User: How does a binder grip a site where exposed strand backbone and small hydrophobic patches lie among charged side chains? The target is an ANTAR domain-containing protein from Pseudomonadota, and the binder is a nanobody.

Target: MSSAPSLLRELKGLRVLVIHPVDAEARVVLDQLQRIGCIVEQCWPVPERLPEDTDVVLLAVELSQRLNTQSLVEGLSEQAPPIIAVVGYENPSMLQLVLETQPAAVIERPLRPFGLLTQLLMARAAWRARIDMLAQLRKLQTRQPAVSKISMAKALLMARHRIGENDAHRRLQRDAMASRSSMEAVAQSIIDAGLPPTSE

Starting nanobody: EVQLVESGGGLVQPGRSLTLSCAASMFIVENSRMGWYRQAPGKQRELVAAIFRGNTKYADSVKGRFTISRDNAKNSIYLQMNSLRPEDTALYYCARVFRGFDGDYYVWGQGTQVTVSS

Backbone model:
């Protein structure tokens, strides 16, 4: 867990899009974010898509913008910035719309500067953890085929050269060392030479 | 719904000055990328001046003569045009600019005509 000064340094230069009606509360939030060192942009009504340089979204959830909000959320990728939903305590029927934004955090009005800072820190931390997890899953998917590739390459070497499993293993090791490659890379090259390419 | 209203255009003699105004509604100018653009008949719309946060940018043809400014209390931007030339004659547009993956996109005002002639 990062220390508080490390987390606050993370917020400096952070590109925050504030999707909120123009009112006194919006102005207070914008001023606070600027004092923290964020690069702040404001828009209303809800845009069709996020600007490419957005790191965090603060989104006022309002029924008058239901269709625009749904359209925005439907266009978001898995890499999309976290959404912090801002809600009023007015209408429980808005719960469905709030949940549809899949928010990293929900802030109830009135917006308070310290509470906002806390939610920014938490939303960014959760987003980073999610991005790191997706990267780790991608690595695991790559590594799971490696065990199968090595086994298949050994089987091909055993059949092709009429050698035992130990001799096939040592051959893979020698080839990997000689080419300064992983066992997986050498195995893949043996498979490619011995199997027809996968149809696309 | 109208978000940007330009004013201040008119007929003016070469060498004189003119100030254009753009009042914004529905969004906060201080926290937006804003600019002035112009389009002469038969020509493409071109950037004149832009402002975002503390940074300004000017087309080479207007540097030193035109100044963009922002009044946060009035939620407005201005274009001060000095030493006007006949080639400055154009329809001037206020714009709010969004950065996009495929290029910038804009919310335009209706435009205000500036005509510089003797």

Expert: It has to replace the water around polar groups with suitable partners while covering nonpolar surface. All structures and binding outcomes here are computed predictions, not assay measurements. Numbering runs sequentially along each chain, without an antibody scheme. Each round compares a nanobody mutation with the template, the best design so far.

User: What does M26G do in CDR1?

Expert: It ranks worse. Methionine grazes target V22, Q42 and W44, and with glycine the binder cannot be placed reliably. Losing those light contacts or loosening the loop may be responsible.

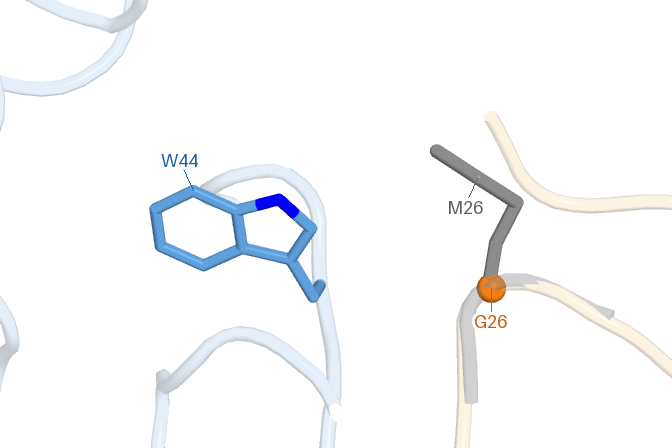
M26G overlaid on the template's pose near target W44, with the old side chain gray, the new residue orange and the target blue. Throughout, dashed lines are the polar contacts of just the one model drawn; the text counts only contacts that most of the models share.

User: And G100L in CDR3?

Expert: Predicted binding is worse. Glycine only brushes target E52, and the leucine variant's position is uncertain. The loop may need glycine's small size or backbone freedom.

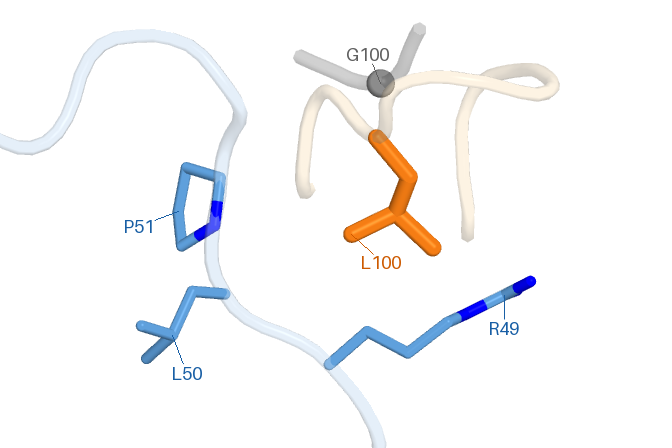
G100L beside target R49, L50 and P51.

User: What about Y105D, also in CDR3?

Expert: This ranks worse too. Tyrosine lightly touches target R49. Aspartate offers the opposite charge to that arginine, yet no dependable complex emerges.

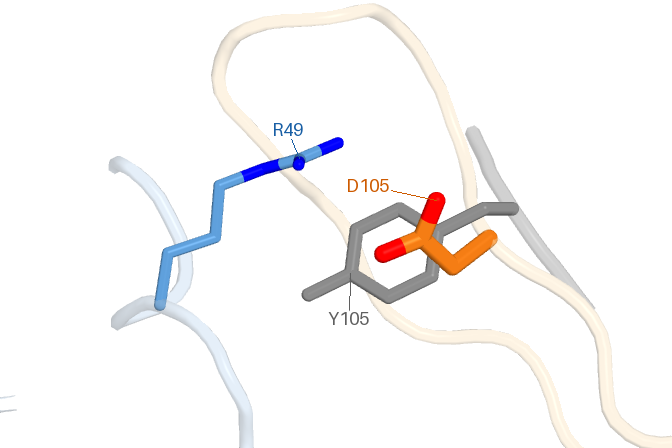
Y105D overlaid on the template's pose near target R49.

User: How does F101Y fare?

Expert: It is predicted to bind better and becomes the template. Either ring at this CDR3 position rests against target E52, while binder R33 loses its salt bridge to target D53. The added hydroxyl may suit the polar surroundings, but the contacts do not explain the gain.

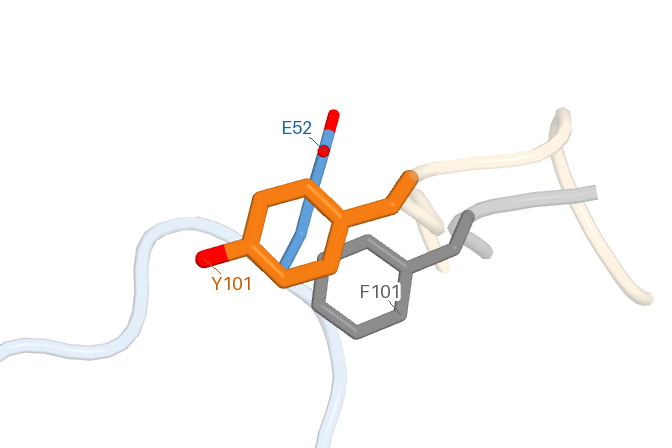
F101Y beside target E52.

User: What happens with N31Q in CDR1?

Expert: It ranks far worse. Asparagine lies against target L30 and Q42, and its backbone hydrogen-bonds to that of Q42. The variant has no clear binding mode, suggesting that a longer polar side chain fits poorly beside this backbone pairing.

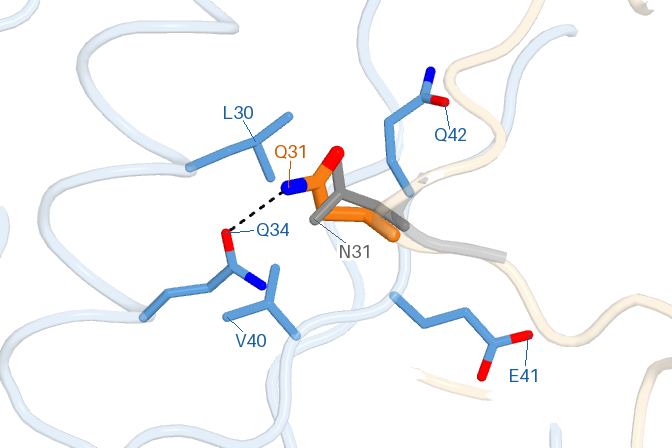
N31Q with target L30, Q34, V40, E41 and Q42.

User: And Y105K?

Expert: The variant is predicted to bind far worse. In this template, tyrosine leans on target R49 and hydrogen-bonds to its backbone. Lysine leaves the placement unresolved, plausibly because it removes the ring and brings positive charge near arginine.

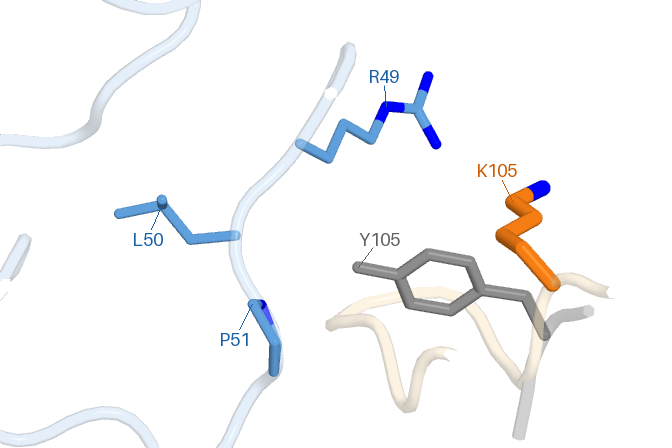
Y105K beside target R49, L50 and P51.

User: What does F52W do in CDR2?

Expert: It ranks better and is carried forward. Phenylalanine contacts target I39 and E41, whereas tryptophan rests on E41 alone. Binder R96 gains a salt bridge to that glutamate as binder R33 stops packing against it. The larger ring may help by rearranging its neighbours around the strand.

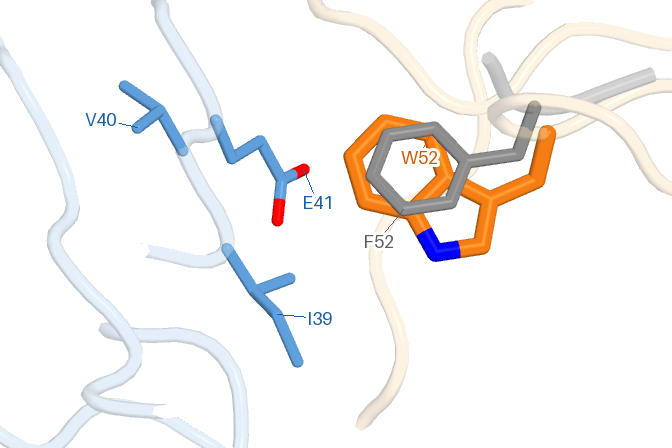
F52W with target I39, V40 and E41.

User: How about I28N in CDR1?

Expert: Predicted binding is far worse. Isoleucine nestles against target V22, R27 and Q42, with a backbone hydrogen bond to Q42. Asparagine yields no trustworthy arrangement; its amide probably makes a poor cover for this partly nonpolar patch.

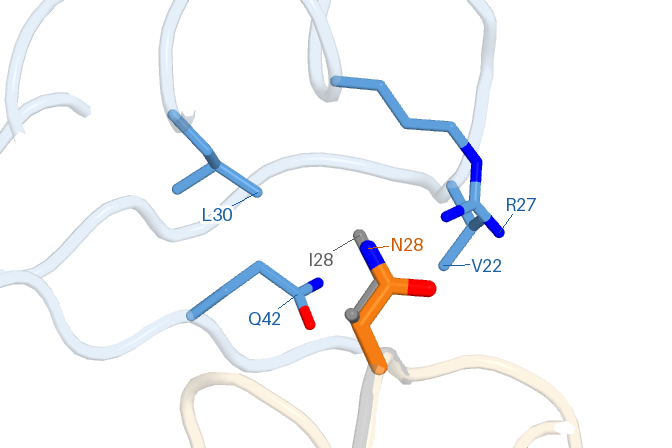
I28N overlaid on the template's pose with target V22, R27, L30 and Q42.

User: What does Y105D do on the current template?

Expert: Again it ranks worse. Aspartate makes a salt bridge with target R49, and binder F98 gains contact with target P51. However, tyrosine's packing and its hydrogen bond to the target backbone are gone, and those appear to be worth more.

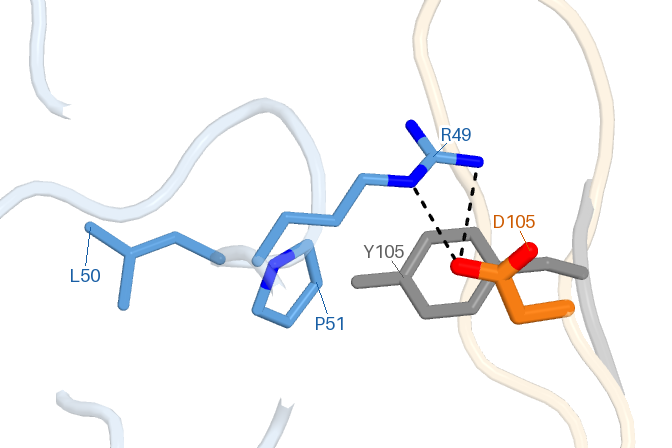
Y105D beside target R49, L50 and P51.

User: And R33K in CDR1?

Expert: It ranks far worse. Arginine forms salt bridges with target E41 and D53, while the lysine variant cannot be positioned with confidence. Keeping the positive charge is evidently not enough.

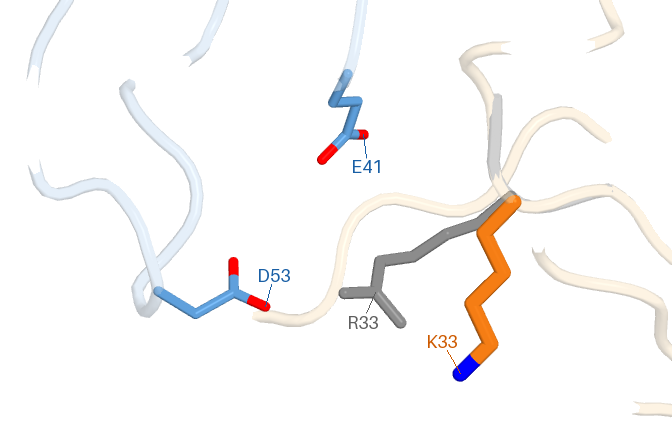
R33K overlaid on the template's pose with target E41 and D53.

User: What comes of M26Y?

Expert: The ranking is about the same, so the template stays. Tyrosine skims target V22, Q42 and W44 as methionine does, but misses P45. Binder N31 loses a hydrogen bond to target Q34, and binder R96 its bridge to target E41, at little apparent cost.

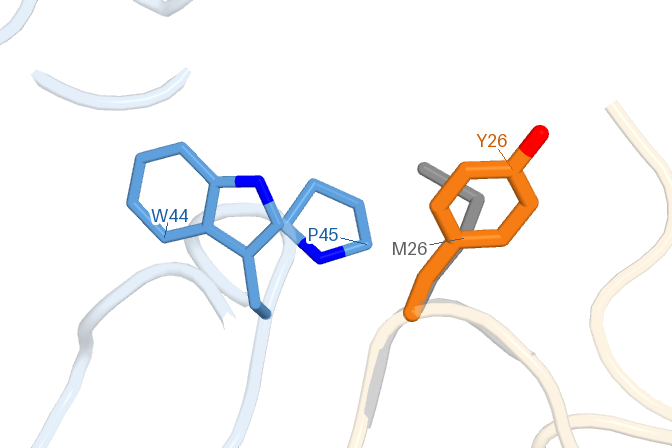
M26Y beside target W44 and P45.

User: And M26L?

Expert: This one is predicted to bind far worse. Methionine's glancing contacts give way to an uncertain complex. Leucine's branched shape might fit badly, though such light contacts do not explain so large a drop.

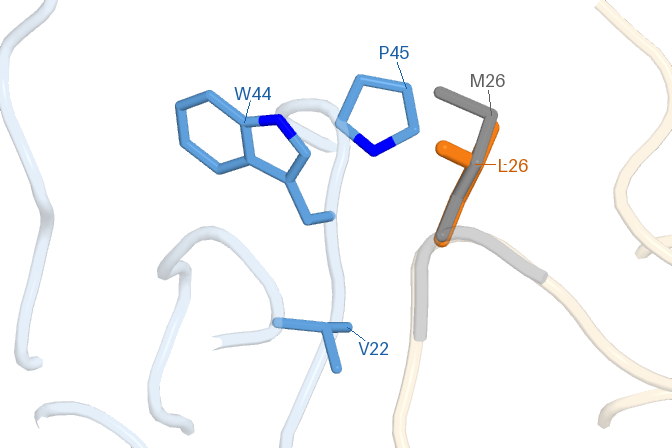
M26L with target V22, W44 and P45.

User: How does M26G fare on this template?

Expert: It ranks worse. Glycine stays near target V22 and W44 but loses Q42 and P45, and binder R96 no longer bridges to target E41. M26Y loses that bridge without penalty, so the missing side chain or added flexibility is a likelier cause.

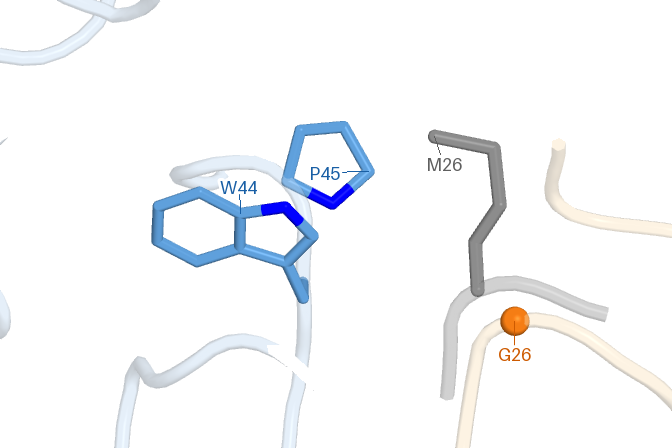
M26G beside target W44 and P45.

User: What about E30Y in CDR1?

Expert: It ranks far worse. Glutamate makes only slight contact with target Q34, and tyrosine leaves the binding mode in doubt. Added bulk or lost charge could matter, but the contacts do not say.

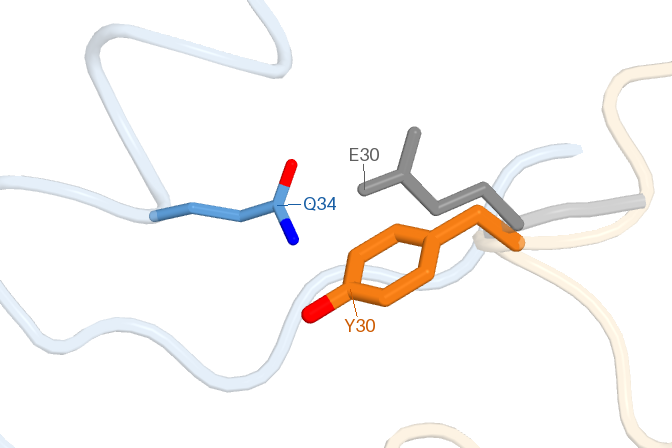
E30Y overlaid on the template's pose near target Q34.

User: What does N31F do?

Expert: It is predicted to bind better and joins the template. Phenylalanine keeps the backbone pairing with target Q42 and the packing against L30, E41 and Q42. It trades the hydrogen bond to target Q34 for packing against Q34 and V40. Given the glutamine result, this spot between helix and strand seems to reward a broad nonpolar face more than length.

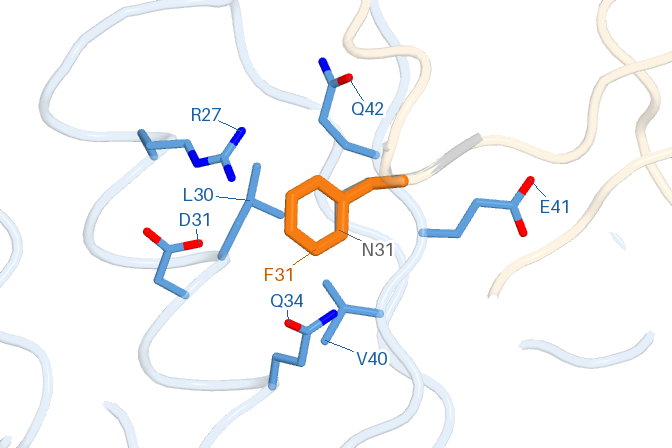
N31F with target R27, L30, D31, Q34, V40, E41 and Q42.

User: And I28M?

Expert: Predicted binding is essentially unchanged, so isoleucine stays. Methionine retains contact with target V22 and the backbone hydrogen bond to Q42, shifting its other packing from Q42 to R27 and L30. Alongside I28N, this suggests that hydrophobicity matters more than exact shape.

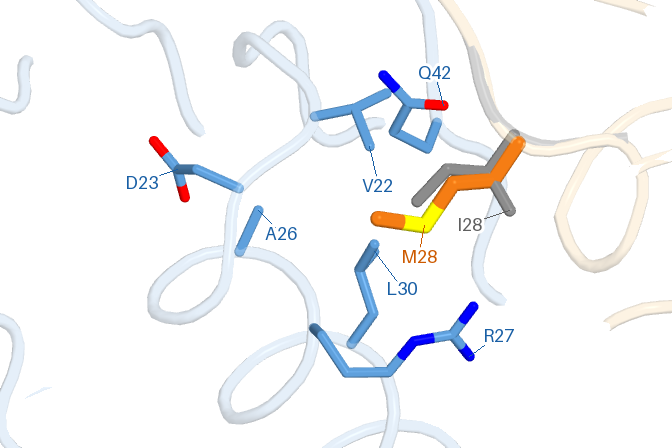
I28M with target V22, D23, A26, R27, L30 and Q42.

User: How does R33Q compare?

Expert: It ranks about level, and arginine is retained. The salt bridge to target D53 disappears, and glutamine just grazes target E41. Charge here seems dispensable in this template, so lost bridges alone may not explain R33K, which comes from an earlier one.

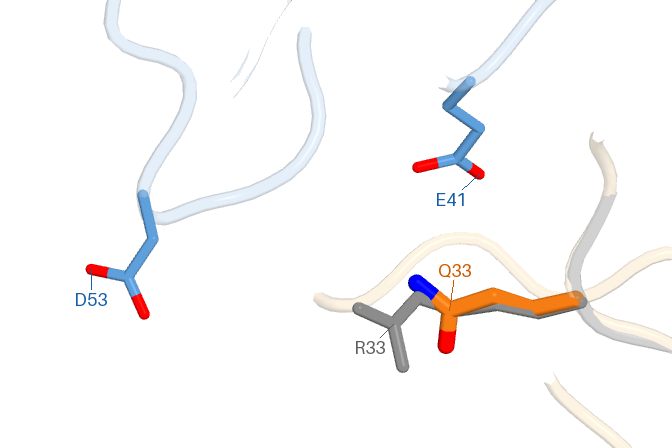
R33Q with target E41 and D53.

User: Which design ranks best overall?

Expert: N31F+F52W+F101Y, which is predicted to bind far better than the start.

Its sequence: EVQLVESGGGLVQPGRSLTLSCAASMFIVEFSRMGWYRQAPGKQRELVAAIWRGNTKYADSVKGRFTISRDNAKNSIYLQMNSLRPEDTALYYCARVFRGYDGDYYVWGQGTQVTVSS

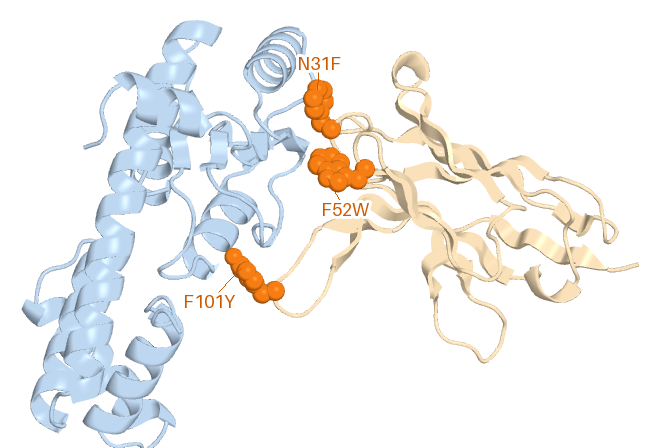
The whole complex, with the target pale blue, the binder pale orange and the N31F+F52W+F101Y side chains as orange spheres.

User: What does this target want from a binder?

Expert: The predictions favor hydrogen bonds to the strand at target Q42, surrounded by nonpolar packing. Binder I28, F31, S32 and R96 supply those bonds. Binder position 28 suits isoleucine or methionine, 31 a phenylalanine ring, and 52 a tryptophan against target E41, which also pairs with binder R96. Binder R53 and F98 cover target I39 and C43, respectively.

Along the target loop, the predictions favor binder tyrosines at 101 and 105, against target E52 and R49. Binder R99 also holds E52 through backbone pairing and a salt bridge, though no round varies it.

They favor keeping binder E30 and G100, with methionine or tyrosine at 26 and arginine or glutamine at 33. They disfavor asparagine at 28, glycine at 26, and aspartate or lysine at 105. Seemingly conservative swaps also need caution, since M26L, N31Q and R33K all rank far worse.